A minibinder for dTDP-4-dehydrorhamnose 3,5-epimerase

Target, the epimerase from Alphaproteobacteria: MDFLKTELDPVVEIRLSPRRDDRGAFTRLFCAEEFRAAGLAFALAQSNLSESRHRHTLRGMHFQYREAAETKIVFPITGRIFDVALDLRAGSPSFGRWVGRELSADRRNALVIPKGFAHGFLTLEPDTHVMYLVDAPYNGATEGGVRWDDPQFAIDWPHEPAVISDRDRAHPDFSGSAL

Starting binder, 70 residues: SEELKRQLKAFDELFGIKDKEEREKFFRENTFTFKQYFLGIAKKKYGTFSEMRKFINKNLKALEAKVEKN

This is the structural model for those sequences.
């Protein structure tokens, strides 16, 4: 797999390397040795799947504080998303910046969302299924959110959401707290 | 206000940097300050978050283009 820098260090795009033959393809989704060689420390704690029926379903922006902070590897196994990482790290030279990437099952690409970043996405196709690999267990006591349309961050979503949870719609205005 | 003075000083510093790579680095490191400046204007002009975001993004893209061009 190929590890590509983005405009925000340490947010990394992954291009997966399918091996094709007459049966179809075999694609390695994760390899601890390849991650270590790329300078990415990642010890799998949980794997999750989201299934979004409708195009323009928004999930996010989500993060966990402090010792429960998580690194996420995010990739669609079906469909297509606009995926966003927002830098909320205390003292970061890129605080309040975000990077967006179109990820799809067809492109076989993924995004690594580092600790201290908020994560969210907008689906661009119906029946989009997104797999997450995370290196920290869920901890509701340290969970936080940023609203998708908070003008302080001005995330340039390619479309207004058609479907969004009550919780994600109701995140408070960012109050200046950093992670 | 003190916040506005800090924001305007960041613009003065940005356009005082002659080296292209240093100017681009300064822009990246102060993007939140520039967003806060444009947000202050957008709050006076618009009533929706959608309008404010579009205004901020348009102006940030224009500023980035000036930084990269010179």
């Amino acid at each position: 797999m190929d590890f590509l820098k983005t405009e925000l260090d340490p947010v990394v795009e992954i291009r997966l390397s399918p091996r094709r033959d007459d049966r179809g393809a075999f694609t390695r989704l994760f390899c601890a040795e390849e991650f270590r060689a790329a300078g990415l420390a990642f010890a799998l704690a949980q794997s999750n799947l989201s299934e979004s029926r409708h195009r323009h379903t928004l999930r996010g922006m989500h993060f966990q504080y402090r010792e429960a902070a998580e690194t996420k590897i995010v990739f669609p196994i079906t469909g297509r998303i606009f995926d966003v990482a927002l830098d909320l790290r205390a003292g970061s030279p890129s605080f309040g910046r975000w990077v967006g990437r179109e990820l799809s099952a067809d492109r076989r690409n993924a995004l690594v969302i580092p600790k201290g970043f908020a994560h969210g996405f907008l689906t661009l196709e119906p029946d989009t299924h997104v797999m997450y690999l995370v290196d920290a267990p869920y901890n509701g006591a340290t969970e936080g959110g940023v609203r998708w349309d908070d003008p302080q961050f001005a995330i340039d979503w390619p479309h207004e959401p058609a479907v969004i949870s009550d919780r994600d719609r109701a995140h408070p205005d960012f109050s200046g707290s950093a992670l | 206000s003190e916040e506005l003075k800090r924001q305007l000083k960041a613009f003065d510093e940005l356009f005082g940097i002659k080296d292209k790579e240093e100017r681009e680095k300064f822009f990246r490191e102060n993007t939140f300050t520039f967003k806060q400046y444009f947000l202050g204007i957008a709050k006076k002009k618009y009533g929706t978050f959608s309008e404010m975001r579009k205004f901020i993004n348009k102006n940030l893209k224009a500023l980035e283009a000036k930084v990269e061009k010179n």

The site consists mostly of target loops, plus a short stretch of strand at G96 to W98. Binder helix 2 lies against target P93 to R97 and P151 to F153, while helix 3 follows the loop residues from R147 to E160. Every residue numbered above 70 here is the target's, and the rest are the binder's. All structures and changes in binding are computed, and none has been checked by experiment.

1. If you try I56V in the binder, what outcome for binding do you anticipate? Prediction: essentially no change. I56, on helix 3, rests against target P151 and A154, and the shorter valine reaches only A154. Nearby, binder R53 leaves W148 and gains a hydrogen bond to the I155 backbone, which may offset the lost packing. The starting design stays.

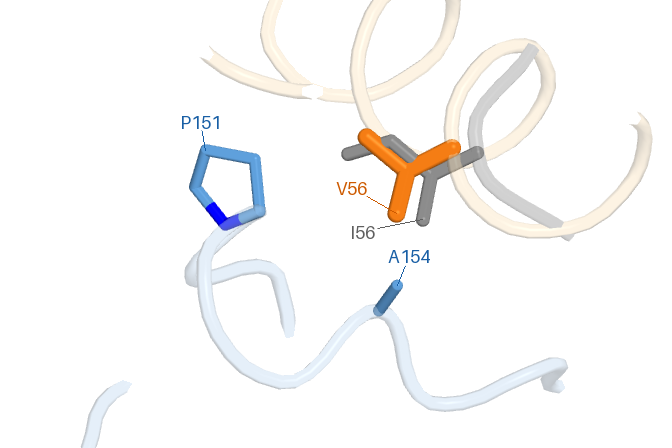
I56V beside target P151 and A154, with the old side chain in gray, the new one in orange and target residues in blue. Throughout, dashed lines are the polar contacts of just the one model drawn; the description keeps to bonds found in a majority of the models.

2. Is this binder improved by L39S? Prediction: it appears not; binding worsens sharply. L39, on helix 2, covers target P151 and Q152. The variant cannot be placed reliably on the target, but serine is probably too small and polar to cover the proline ring. L39 stays.

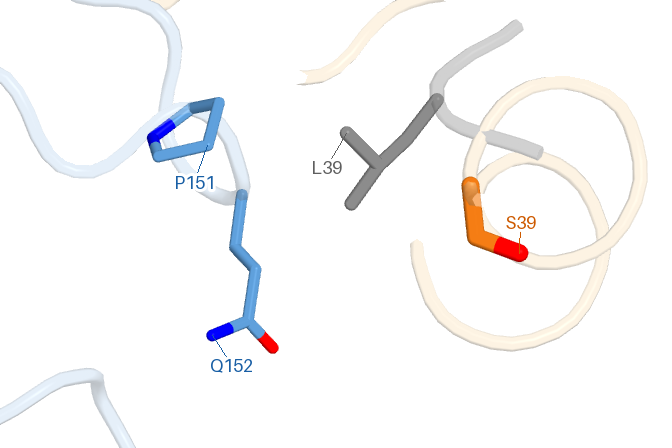
L39S overlaid on the earlier design's pose, with target P151 and Q152.

3. What does F49Y do to the interaction with the target? Prediction: it tightens the interaction. On helix 3, tyrosine keeps phenylalanine's packing against target R147, D149 and P151 and adds a hydrogen bond to D173. That bond plausibly outweighs two losses, binder S50's hydrogen bond to E160 and R53's contact with W148. F49Y is carried forward.

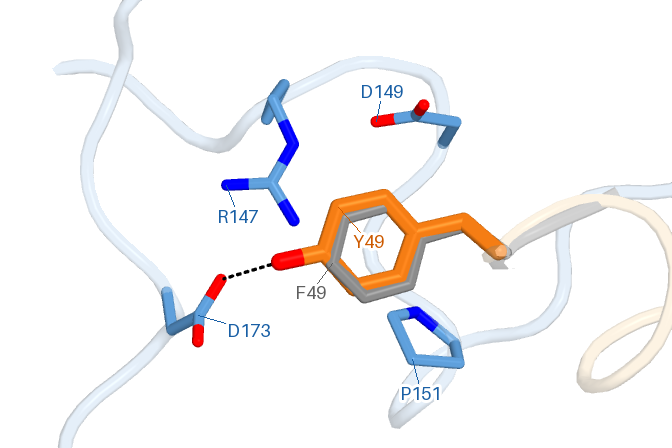
F49Y among target R147, D149, P151 and D173.

4. What do you expect for binding if you try F32Q? Prediction: a decline. F32, on helix 2, nestles among target F95, G96, Q152, F153 and F174. Glutamine trades this packing for a hydrogen bond to the Q152 backbone, apparently a poor exchange in so aromatic a patch. Binder E29 also loses P93, and R53 loses P151. F32 is retained.

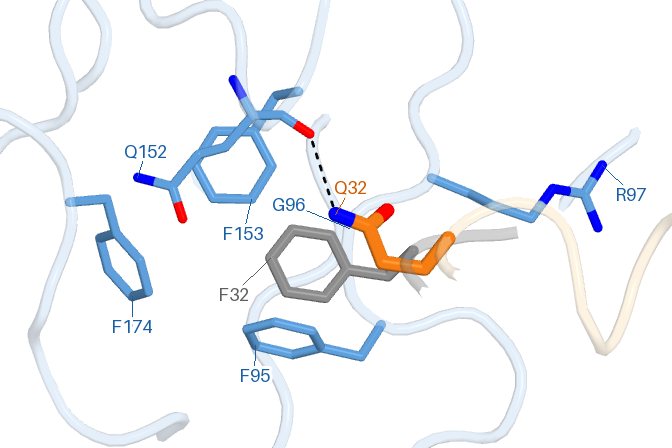
F32Q with target F95, G96, Q152, F153 and F174.

5. Does E29Y improve the binder? Prediction: it appears not; binding is much weaker. E29, on helix 2, touches target P93. No dependable model of the complex emerges with tyrosine, so the contacts cannot explain the drop, though the ring may be too bulky here. E29 stays.

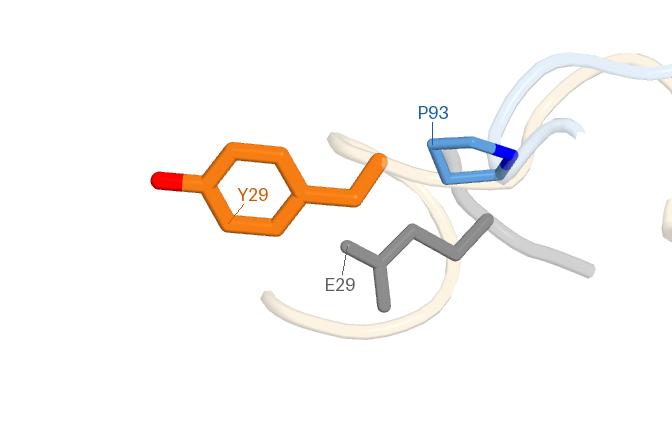
E29Y superimposed on the earlier design's pose, next to target P93.

6. How does F32L/R53E affect the interaction? Prediction: it loosens it greatly. Binder F32 sits in the aromatic patch, and R53, on helix 3, forms a salt bridge with target E160. The variant's placement is uncertain. Leucine may fill the patch less well, and glutamate may repel E160, but their effects cannot be separated. Neither is kept.

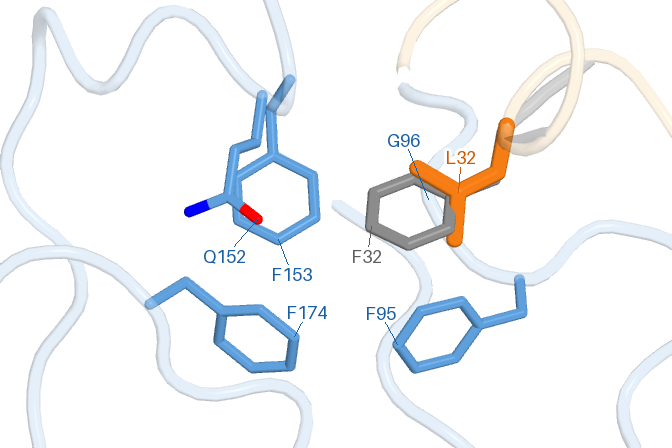
F32L overlaid on the earlier design's pose, with target F95, G96, Q152, F153 and F174.

7. If you try Y49R/S50R, what outcome do you anticipate? Prediction: a large improvement. Where Y49 hydrogen-bonds to target D173, R49 makes salt bridges with both D149 and D173 and still lies against P151, although it is near the positive R147. R50 rests on E160, which serine only grazes. Binder M52 and R53 lose some packing. Added positive charge seems to suit these acidic loops, but the credit belongs to the pair. This becomes the best design so far.

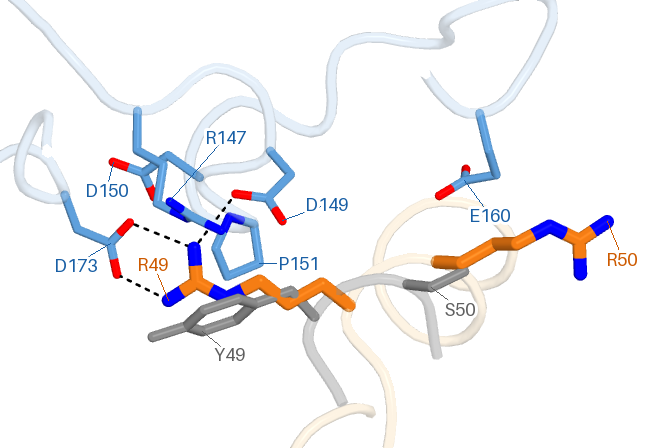
Y49R/S50R with target R147, D149, P151, E160 and D173.

8. Is the binder improved by R49N/N57L? Prediction: it appears not; binding worsens. N49 hydrogen-bonds to target D149 but cannot make arginine's salt bridges. Further along helix 3, L57 touches A154 and D156 without asparagine's hydrogen bond to the A154 backbone. Either loss could matter, despite new contacts from binder M52 and I56 to P151. The pair is set aside.

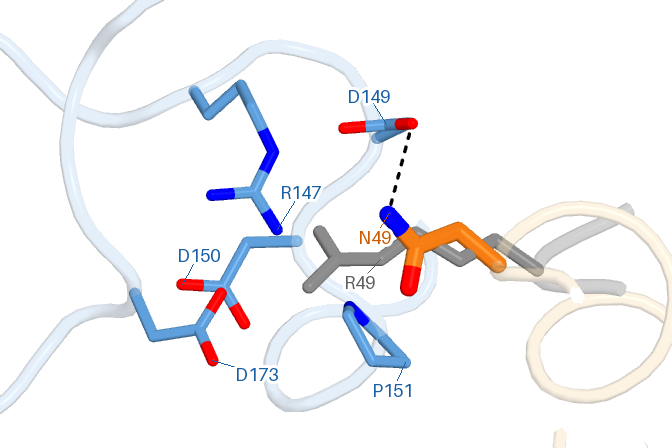
R49N near target R147, D149, P151 and D173.

9. What does R28K/N57Y do to the interaction? Prediction: it loosens it considerably. On helix 2, K28 still touches target R97, without arginine's close approach of like charges. Y57 lies against W98 and D156 but gives up the bond to the A154 backbone, and binder R49 slips off P151. The missing hydrogen bond is a possible cause, though neither substitution is tested alone. Both are dropped.

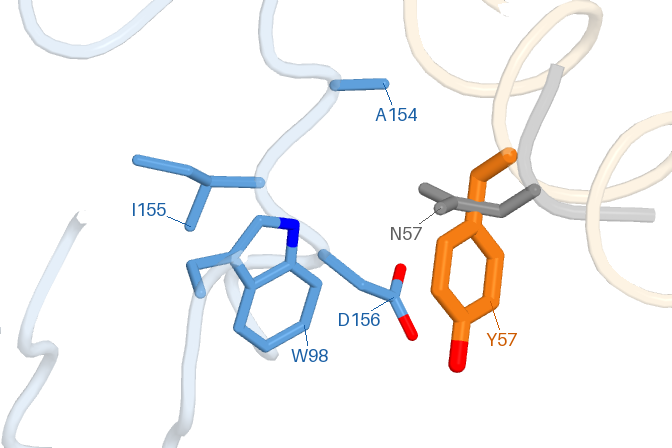
N57Y with target W98, A154, I155 and D156.

10. What would you expect from E29F/R50E? Prediction: a steep decline in binding. F29 touches target P93 as glutamate does, but binder R28 loses contact with R97. E50 puts a negative charge beside E160 in place of a positive one. Repulsion there, the bulky ring at 29, or both may be responsible. The best design so far is unchanged.

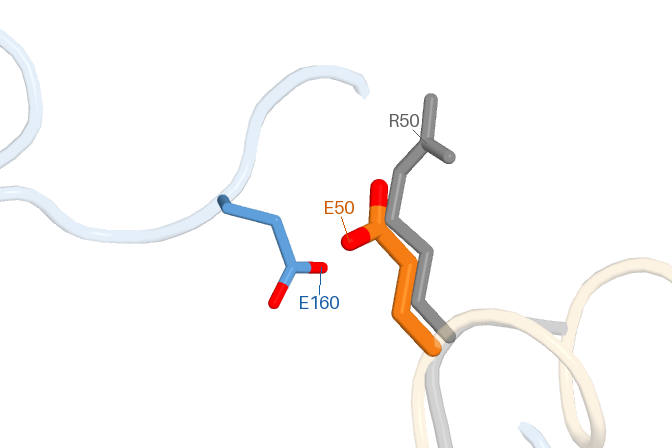
R50E beside target E160.

11. Does E29N make this a better binder? Prediction: it appears not; binding stays about the same. Asparagine meets target P93 just as glutamate does, which suggests that this contact does not need a negative charge. E29 remains in place.

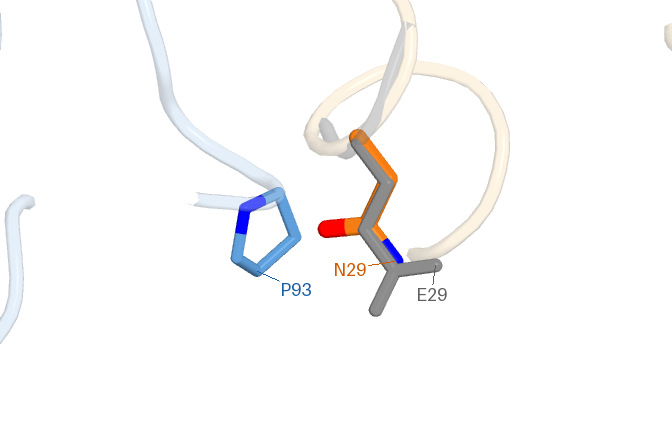
E29N beside target P93.

12. What happens to the interaction with K35V? Prediction: it loosens. K35 reaches from helix 2 to hydrogen-bond with the backbone of target G96 and F153. Valine's side chain can donate no such bonds and only touches Q152, while binder R49 loses its salt bridge to D173. Extra packing elsewhere apparently fails to compensate. K35 stays.

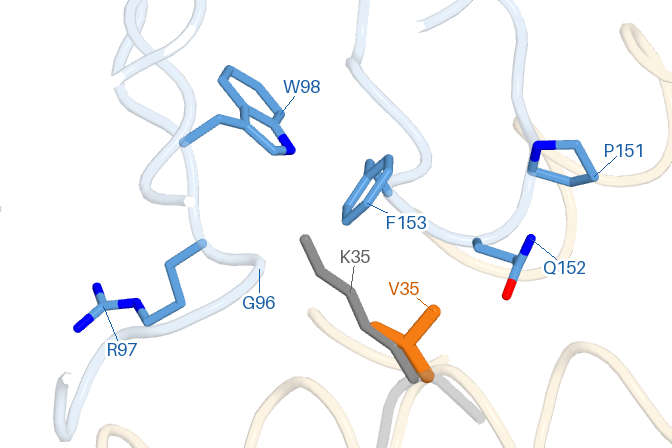
K35V with target G96, Q152 and F153.

13. If you try R50Y/I56Y, how do you expect binding to respond? Prediction: a large decline. Binder R50 lies on target E160 and I56 on A154, and with two tyrosines no trustworthy bound arrangement is found. Lost charge at 50 or crowding at 56 could contribute, but both are conjecture. Neither substitution is kept.

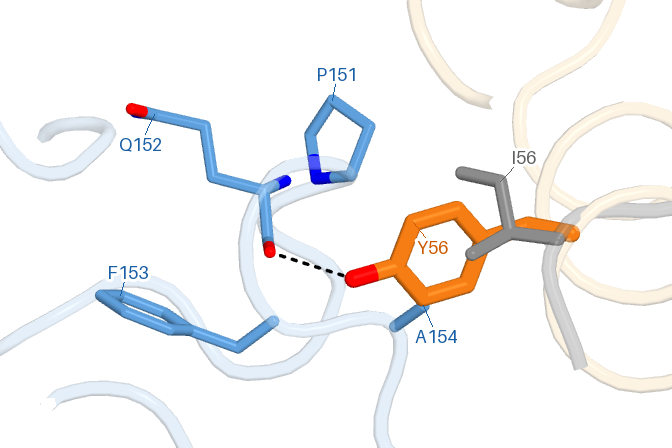
I56Y with target P151, Q152, F153 and A154.

14. Is this binder improved by F32P/R49N? Prediction: it appears not; binding is far weaker. P32 leaves target F95, Q152 and F153 and touches R97 instead. Binder R28 and E29 also lose their contacts, perhaps because proline distorts helix 2. N49 again replaces the salt bridges with a hydrogen bond to D149, so both helices may suffer. The pair is discarded.

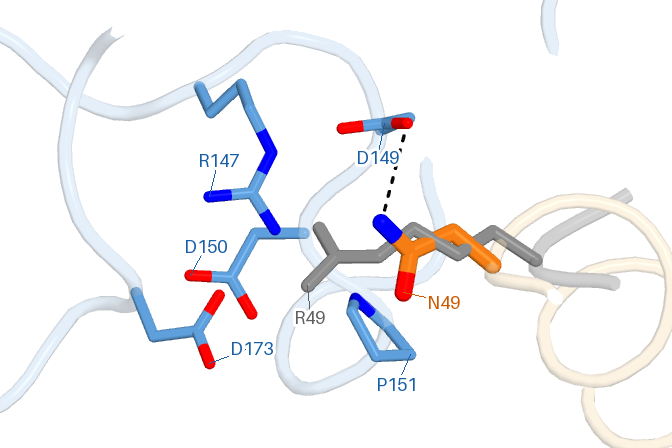
R49N among target R147, D149, D150, P151 and D173.

15. What does L39F do to the interaction? Prediction: it loosens it. Phenylalanine meets target P151 and Q152, as leucine does, and binder F32, M52 and R53 even gain packing, so the contacts do not account for the result. Taken with L39S, it suggests that leucine's size and shape suit this spot. L39 is retained.

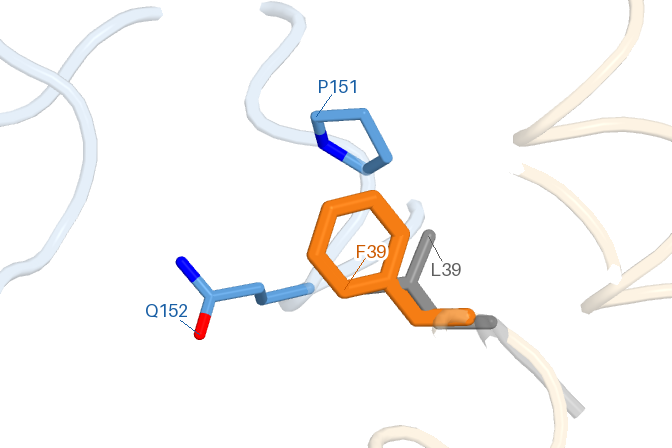
L39F against target P151 and Q152.

16. What outcome do you anticipate for F32K/R53V? Prediction: a sharp decline in binding. K32 only brushes target F95, giving up phenylalanine's packing. V53 contacts P151 and A154 but loses the salt bridge to E160, which binder R50 takes over. Vacating the aromatic patch probably contributes, as F32Q suggests, but the share due to R53V is unknown. Neither is carried forward.

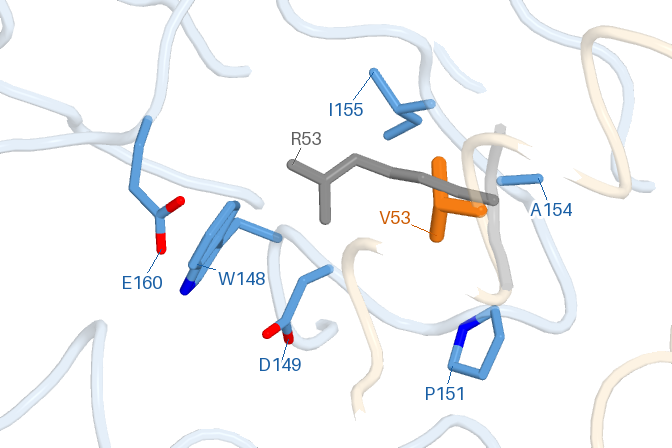
R53V with target D149, P151, A154 and E160.

17. Does N57Q improve the binder? Prediction: it appears not; binding worsens. Glutamine keeps the hydrogen bond to the target's A154 backbone and the contact with D156, and adds a bond to the I155 backbone. Binder R49 comes off P151, while F32 and I56 gain packing. These contacts offer no clear explanation, though the longer side chain may fit less comfortably. N57 stays.

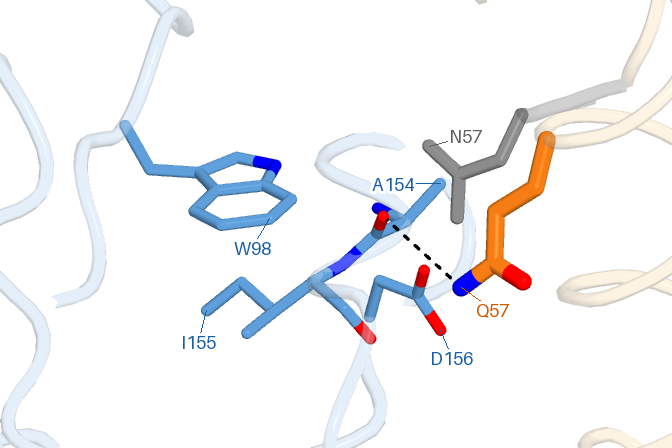
N57Q beside target W98, A154, I155 and D156.

The best design overall is design 7, which differs from the start by F49R/S50R. It is predicted to bind far better than the start, and its interface is modelled with confidence.

Final binder: SEELKRQLKAFDELFGIKDKEEREKFFRENTFTFKQYFLGIAKKKYGTRREMRKFINKNLKALEAKVEKN

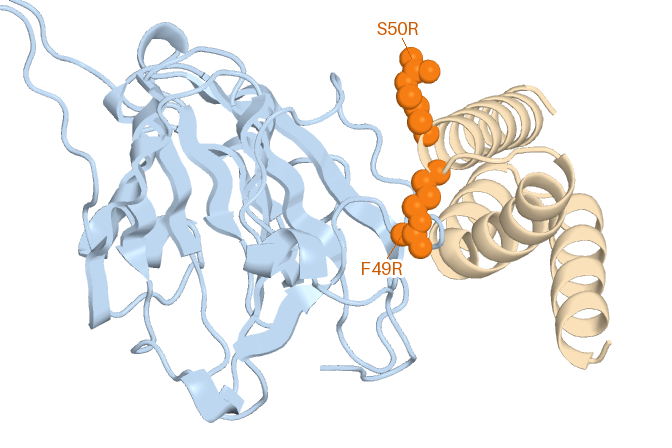
The whole final complex, with the target in pale blue, the binder in pale orange and the F49R/S50R side chains as orange spheres.

On helix 3, the predictions favor positive side chains facing the target's acidic loops. Arginines at 49 and 50 do best as a pair, with R49 bridging to target D149 and D173 and R50 lying on E160. Binder R53 and K61 add salt bridges to E160 and D156, though neither is tested alone. Position 57 favors asparagine, bonded to the A154 backbone, and position 56 accepts isoleucine or valine in the starting design.

On helix 2, they favor phenylalanine at 32 against target F95 and F153, lysine at 35 to reach the backbone of G96 and F153, and leucine at 39 over P151 and Q152. Position 29 takes a modest polar side chain, either glutamate or asparagine.

The predictions argue against a polar residue at 32, an aromatic ring at 29, valine at 35, a much smaller or larger residue at 39, and a longer one at 57. Proline at 32, tyrosine at 50 or 56, and negative charge facing target E160 also look unfavorable, although that evidence comes only from paired substitutions.